# Tuning a two-helix binder against a Get4-like protein

The target is a Golgi to ER traffic protein 4-like protein from Phaseoleae, the bean tribe, and may be just one domain of it.

Target sequence: MSRQRSKRAELPPAQENIEKLEKVVNEGNYYGAQQIYKSISARYVSAERYSEALDILHSGACIQLSHAQVTCGAELALLFVETLGKGKIPYDDEILDRLKKIYKLFPRVPLPQHLWDVDDMQQLSENIGNAKTRVEGCSSFLKAAIK

Starting binder: QDYKEIIREIFEEFLEELEEYYPQAKEALKKLKEKEDEEEKEKQEKLTKIIQELFKIIKELKEILD

Folding the sequences together gives this model.
């Protein structure tokens, strides 16, 4: 009658969620995946399963950034750093490599001399917006990481 | 220890990128104002805001590295 929940089945290993969410992102559902990344990582944090929260957040940041979803990726990157703090995770070589990977996946800031050669006003506006997003997102991520 | 040095290297790489971009953005704004400025006013404002934000972030990063 009542739903019997095994006390061992509250949260699956992070790898199952990572594989599902990467499929969702690869199918182009970036915002749907984003909400699930945030929700599931918060559940891992609440359960004090910090390693698994870190895995899902890192995977999400990397794949969103690789699809040029900078706003989504930056948000997950900030949550990754926050989770390092909450779990008091030491910055060992593995963590540093993961931070560096996130940094390198941010799109490059467009070179301004190419702004002059663009006759398409829409392209110019996009270049300006991308530079702003890169500067703001990457700066926030790095400032959080050094604390 | 080694982690602080690695983080500092990432910061220096980012600062180097921004310091390369900043003067080029200022030159681009100058040239944009010399061309067809009336229709380009919105783009000038967006670029001006980016230049102001770059200056602020560069200053903050230099303070962190000091």
């Amino acid at each position: 009658m009542s739903r019997q929940r095994s006390k061992r089945a509250e949260l699956p290993p992070a790898q199952e969620n990572i594989e599902k969410l990467e499929k969702v992102v690869n199918e182009g559902n970036y915002y749907g995946a984003q909400q699930i990344y945030k929700s599931i990582s918060a559940r891992y944090v609440s359960a004090e399963r910090y390693s698994e929260a870190l895995d899902i957040l890192h995977s999400g940041a990397c794949i969103q950034l690789s699809h040029a979803q900078v706003t989504c990726g930056a948000e997950l990157a900030l949550l990754f750093v926050e989770t390092l703090g909450k779990g008091k995770i030491p910055y060992d070589d593995e963590i540093l490599d993961r931070l560096k990977k996130i940094y390198k996946l941010f799109p490059r800031v467009p070179l301004p001399q190419h702004l002059w050669d663009v006759d398409d006003m829409q392209q110019l506006s996009e270049n300006i917006g991308n530079a702003k997003t890169r500067v703001e997102g990457c700066s926030s991520f790095l400032k959080a990481a050094i604390k | 220890q080694d982690y602080k040095e690695i983080i500092r290297e990432i910061f220096e790489e980012f600062l180097e990128e921004l310091e390369e971009y900043y003067p080029q953005a200022k030159e681009a704004l100058k040239k944009l104002k010399e061309k067809e400025d009336e229709e380009e006013k919105e783009k000038q404002e967006k670029l001006t805001k980016i230049i102001q934000e770059l200056f602020k972030i560069i200053k903050e990063l230099k303070e962190i590295l000091d």

The site is mostly helical. It offers greasy side chains such as Leu96, Tyr103, Val135, Leu142 and Ile146, charged ones such as Lys132 and Glu136, and a loop from Arg108 to His114. The 66-residue minibinder lays two helices across it. Throughout, residues numbered 91 and up are the target's, and lower numbers are the binder's.

No experiment backs these structures or binding outcomes; all are computed predictions. Each mutant is made from the running best and compared with it.

## Around Tyr103 and Ile128

I10T + K46M leaves predicted binding about the same, so the starting design stays the running best. Ile10 lies against Lys100, Tyr103 and Leu142, while the smaller threonine reaches only Tyr103. Met46 gives up the lysine's hydrogen bond to Ser125. New contacts from Tyr21 and Leu47 may offset these losses.

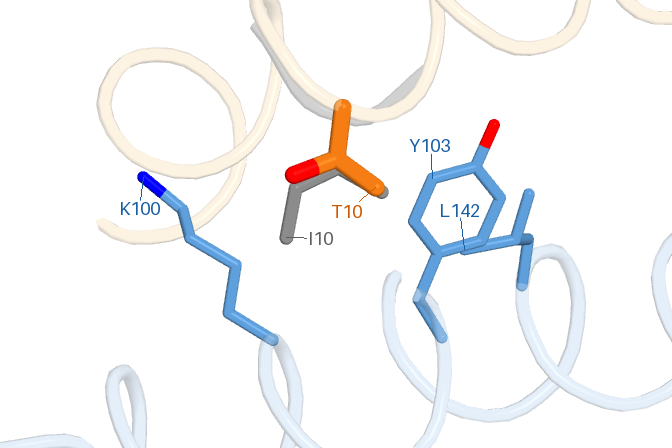
I10T beside Lys100, Tyr103 and Leu142, with the old side chain gray, the new one orange and target residues blue. The close-ups each come from a single predicted structure, whose polar contacts are dashed; only those that persist from model to model count as bonds in the text.

E17Q is predicted to bind more tightly and becomes the running best. Glu17, on the first helix, forms a salt bridge with Arg134 and a hydrogen bond to the Val109 backbone. Glutamine loses the bridge but keeps that bond, adds one to Tyr103 and rests against Arg108. An amide can both donate and accept hydrogen bonds, which may suit this spot better than a charge.

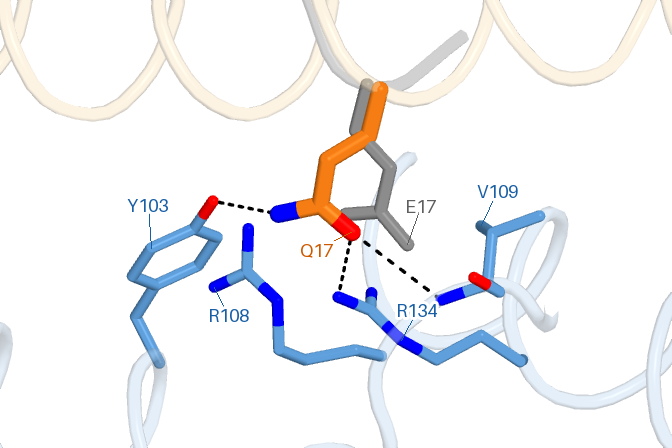
E17Q among Tyr103, Arg108, Val109 and Arg134.

With I6V + I50L, predicted binding is stronger again, and both changes are carried forward. Val6 still touches Leu96, and Leu50, on the second helix, still meets Ile128 and Lys132. A subtly better hydrophobic fit is possible, but the contacts do not explain the gain.

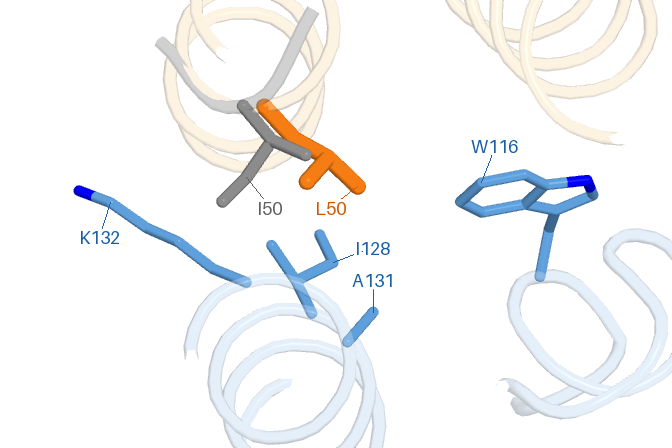
I50L with Trp116, Ile128, Ala131 and Lys132.

## The Leu96 end and the second helix

I7V + I64L is predicted to bind more weakly and is dropped. Ile7 spans Leu96 and Ile146, whereas valine, one carbon shorter, reaches only Ile146. Leu64 keeps the contact with Lys143, making position 7 the likelier cause.

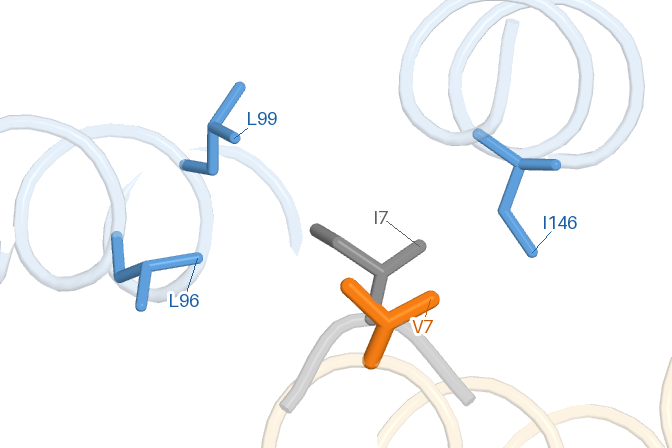
I7V near Leu96, Leu99 and Ile146.

For L47S + E53D, predicted binding is weaker. Leu47 leans on Trp116, but the small, polar serine only grazes Met121 and Ser125. Asp53 trades the glutamate's position near the like-charged Glu136 for a salt bridge with Lys132. That looks helpful, so the lost hydrophobic contact may be the cost.

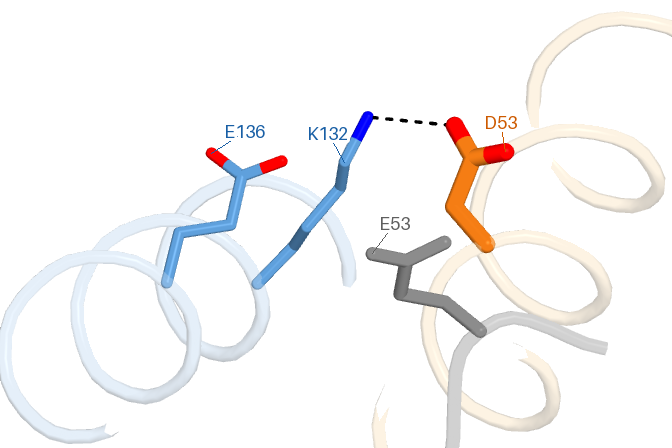
E53D with Lys132 and Glu136.

I7L + L18Y + L47F + E53D also weakens predicted binding. Leu7 adds Tyr91 and Ala145 to its neighbors, Phe47 reaches Pro112 as well as Trp116, and Asp53 again pairs with Lys132. However, Tyr18 loses the leucine's hold on Val135, and Ile10 slips off Leu142. Gains at the edges may not make up for losses in the middle.

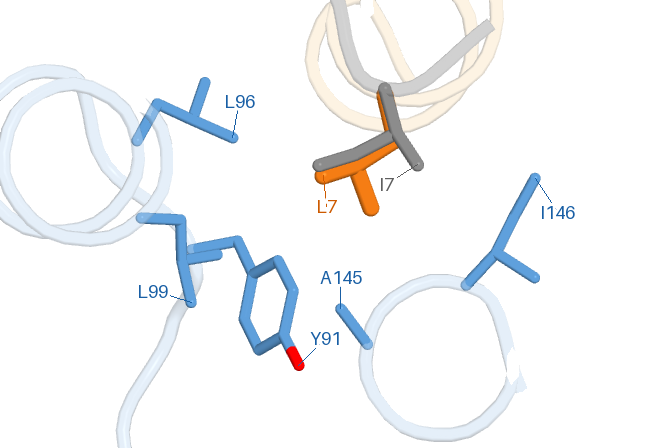
I7L among Tyr91, Leu96, Leu99, Ala145 and Ile146.

## Between Tyr103 and Leu142

F14S + L18F is predicted to bind far more weakly. Phe14 normally nestles among Tyr103, Val135, Cys138, Ser139 and Leu142, with Leu18 alongside on Val135. The mutant cannot be placed reliably, so its contacts are unknown. Serine would plausibly leave a cavity, though the bulkier Phe18 could contribute too.

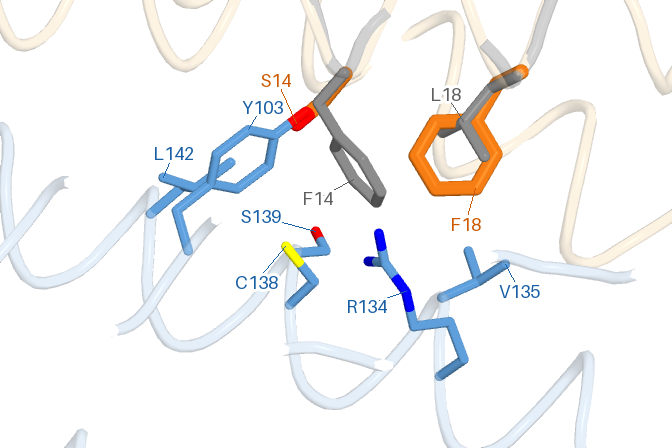
F14S + L18F laid onto the earlier design's pose, with Tyr103, Arg134, Val135, Cys138, Ser139 and Leu142.

Predicted binding is much weaker for F11V + F14W + L47M + I57L, which also lacks a trustworthy pose. Tryptophan may be too large for the Phe14 pocket, and valine too short to cover Leu142 and Ile146 as Phe11 does. The Leu47 and Ile57 contacts are disturbed in the same step, so no single cause stands out.

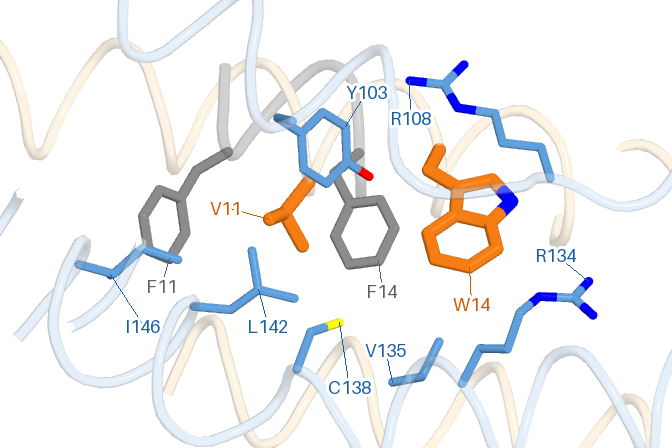
F14W and F11V with Tyr103, Arg108, Arg134, Val135, Cys138, Leu142 and Ile146.

I7M + I10M + F14I + A25F is predicted to bind more weakly. Ile14 keeps only Tyr103 and Cys138 of the ring's neighbors, suggesting that a branched side chain fills this pocket poorly. The binder also shifts: Met7 moves to Leu142 and Ala145, and Phe25 meets Ile128 and Ala131 where alanine touched Trp116. Met10 retains its old partners.

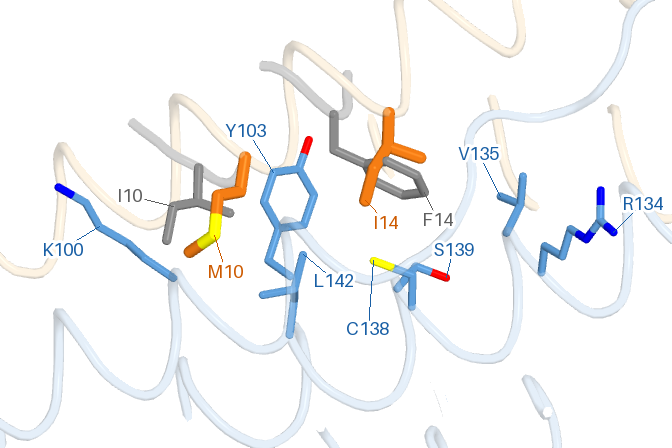
F14I and I10M with Lys100, Tyr103, Arg134, Val135, Cys138, Ser139 and Leu142.

## Along the first helix to the Pro112 loop

Y3M + F11Q + Y21W + K43W gives weaker predicted binding. Trp21 covers more of the loop than tyrosine and hydrogen-bonds to the Pro110 backbone, Trp43 adds Ser125, and Met3 stays with Tyr91 and Leu96. Gln11 bonds to the Leu142 backbone, but puts a polar group on a greasy patch, which may outweigh the added contact.

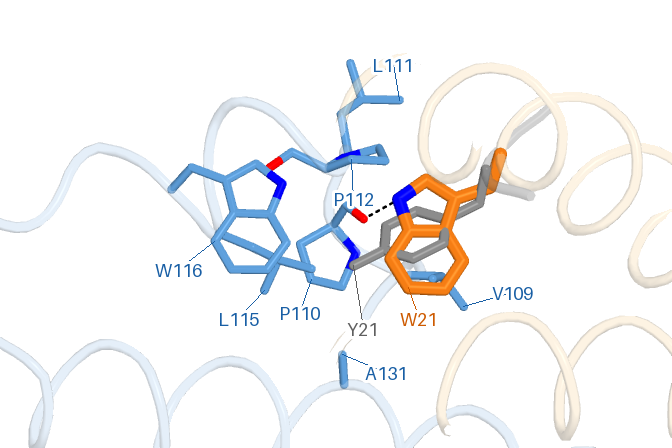
Y21W with Val109, Pro110, Leu111, Pro112, Leu115, Trp116 and Ala131.

F11M + E13D + A28L + E53D is predicted to bind far more tightly and becomes the running best. Flexible, nonpolar Met11 keeps Leu142 and Ile146 and adds Lys143. Asp13 gains a hydrogen bond to Tyr103. Leu28 reaches Pro112 and Leu115, where alanine touched only Trp116. Asp53 bridges to Lys132 but remains near Glu136. No change is isolated, though E53D also appears in two unsuccessful mutants, hinting that the others matter.

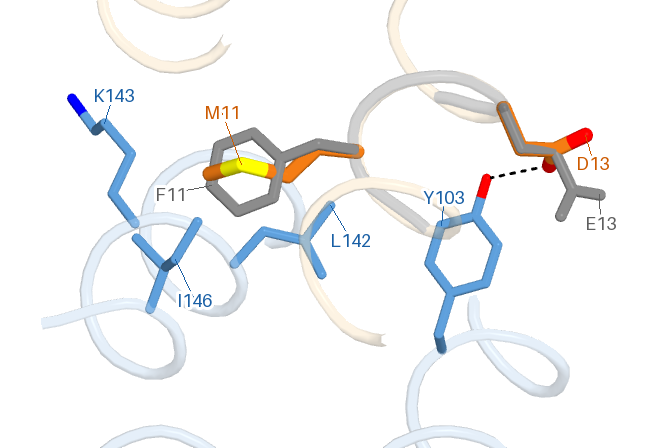
F11M and E13D with Tyr103, Leu142, Lys143 and Ile146.

I10L + E16A + Y21I + E38P makes no real difference to predicted binding and is not kept. Leu10 has the same neighbors as isoleucine, and positions 16 and 38 make no lasting contact before or after. Ile21 lets go of Pro110 and Leu111 but holds Val109 and Pro112, so a ring seems optional here.

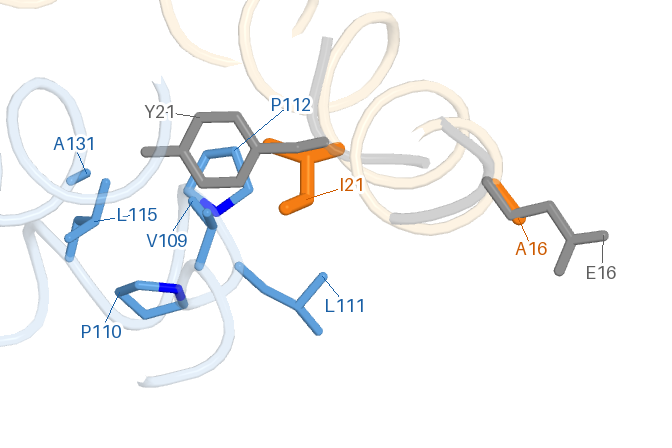
Y21I and E16A, with Val109, Pro110, Leu111, Pro112, Leu115 and Ala131.

With F14H + Y21W, predicted binding is about level, and the running best stands. His14 loses Val135 but stays against Tyr103, Cys138 and Leu142, and hydrogen-bonds to Ser139. Trp21 again bonds to the Pro110 backbone. Histidine fares better than serine, tryptophan or isoleucine did at 14, suggesting a preference for a single flat ring, although the accompanying changes differ.

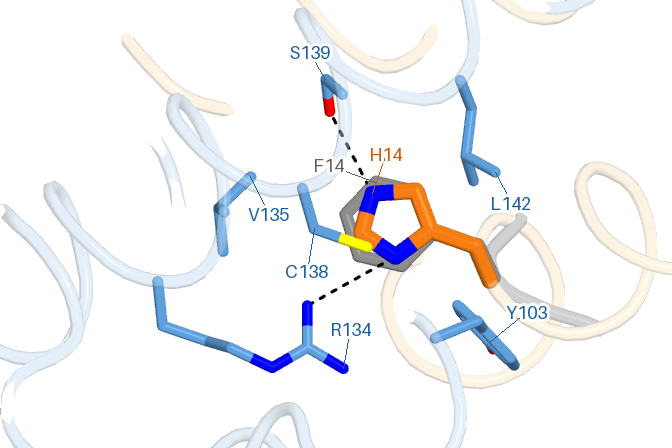
F14H among Tyr103, Arg134, Val135, Cys138, Ser139 and Leu142.

## Around His114 and Glu136

K31E + D53S is predicted to bind more tightly and takes over as the running best. Lys31 only brushes Trp116, whereas glutamate hydrogen-bonds to His114 and the Leu115 backbone. Ser53 gives up the Lys132 salt bridge, but replaces a likely repulsion from Glu136 with a hydrogen bond. Either change could help. Gln17 also shifts its bond from Val109 to Arg134, while Tyr21 bonds to the Val109 backbone.

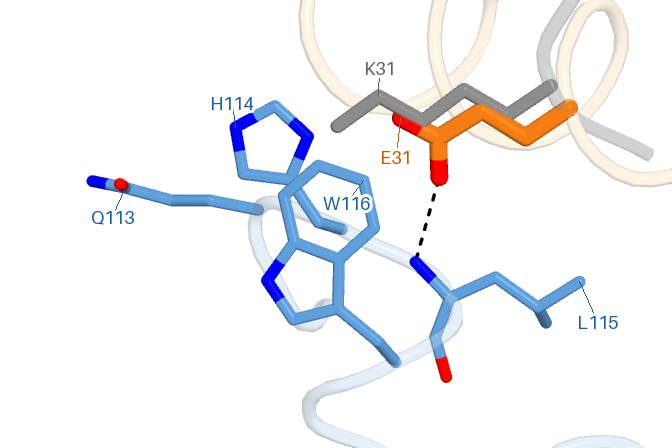
K31E beside Gln113, His114, Leu115 and Trp116.

Predicted binding is weaker with Y21W + E40G + L54S + I57L. Trp21 loses the tyrosine's bond to Val109 and its contacts with Ala131 and Val135. Ser54 scarcely reaches Val135, Leu57 keeps only Ser139, and Gly40, in the binder's loop, nearly leaves Met121. Since Y21W was tolerated earlier, the combined retreat from Val135 is a plausible explanation.

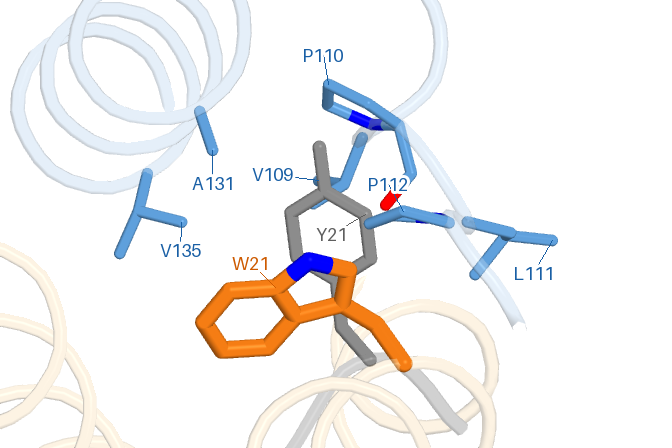
Y21W with Val109, Pro110, Leu111, Pro112, Ala131 and Val135.

## The rims of the site

K4R leaves predicted binding essentially unchanged and is not adopted. Lysine skims Ile146, and arginine skims Ile146 and Lys147. Swapping one long, positive side chain for another at the edge apparently matters little.

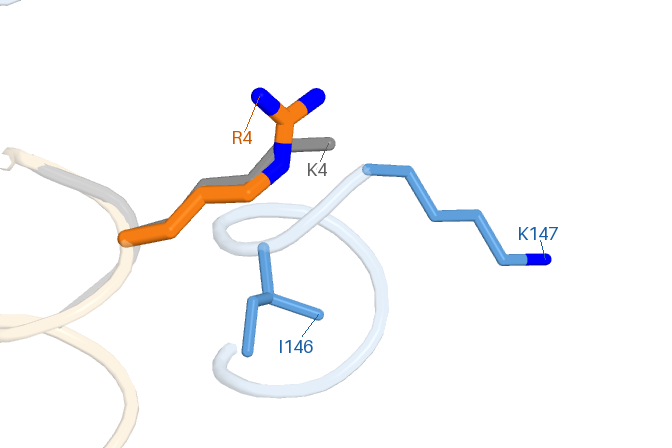
K4R near Ile146 and Lys147.

Q17H + L28D + I57V + E60K is predicted to bind more weakly and is set aside. His17 touches Arg108 but loses the glutamine's bonds to Tyr103 and Arg134. Asp28 leaves Pro112 and His114 for Trp116, and Val57 no longer reaches Glu136. Lys60 replaces a salt bridge to Lys143 with a like charge. Any of these could cost something.

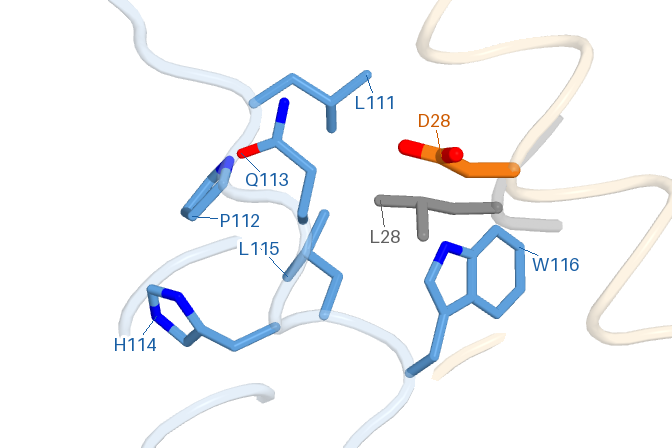
L28D beside Leu111, Pro112, Gln113, His114, Leu115 and Trp116.

## What this target wants

The best design overall is the K31E + D53S mutant, which differs from the start by I6V + F11M + E13D + E17Q + A28L + K31E + I50L + E53S. It is predicted to bind far more tightly than the start, with a confidently modelled interface.

Final binder: QDYKEVIREIMEDFLEQLEEYYPQAKELLKELKEKEDEEEKEKQEKLTKLIQSLFKIIKELKEILD

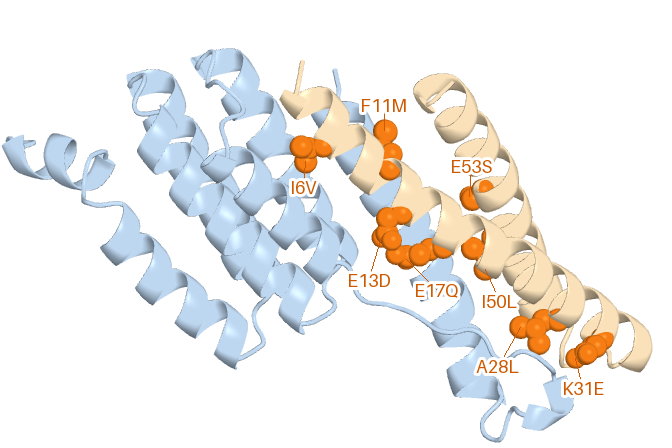
The final complex, with the target pale blue, the binder pale orange and side chains that differ from the start as orange spheres.

The predictions favor a hydrophobic core: a single ring at binder position 14 between Tyr103 and Leu142, Ile7 and Met11 toward Ile146, and Leu18, Leu54 and Ile57 on Val135. Leu47 and Leu50 cover Ile128, and Leu28 meets the Pro112 loop. Positions 4, 10 and 21 appear more forgiving.

Around that core, they favor well-matched polar groups: Asp13 and Gln17 at Tyr103, Glu31 at His114, Ser53 at Glu136 and Glu60 opposite Lys143. Only Gln17 was tested alone, so the other assignments are inferences.

They argue against a very small, branched or oversized side chain at 14, a short or polar one at 11, polar replacements for the interface leucines, and like charges facing each other. Extra contact at the rim seems a poor trade for loosening the core.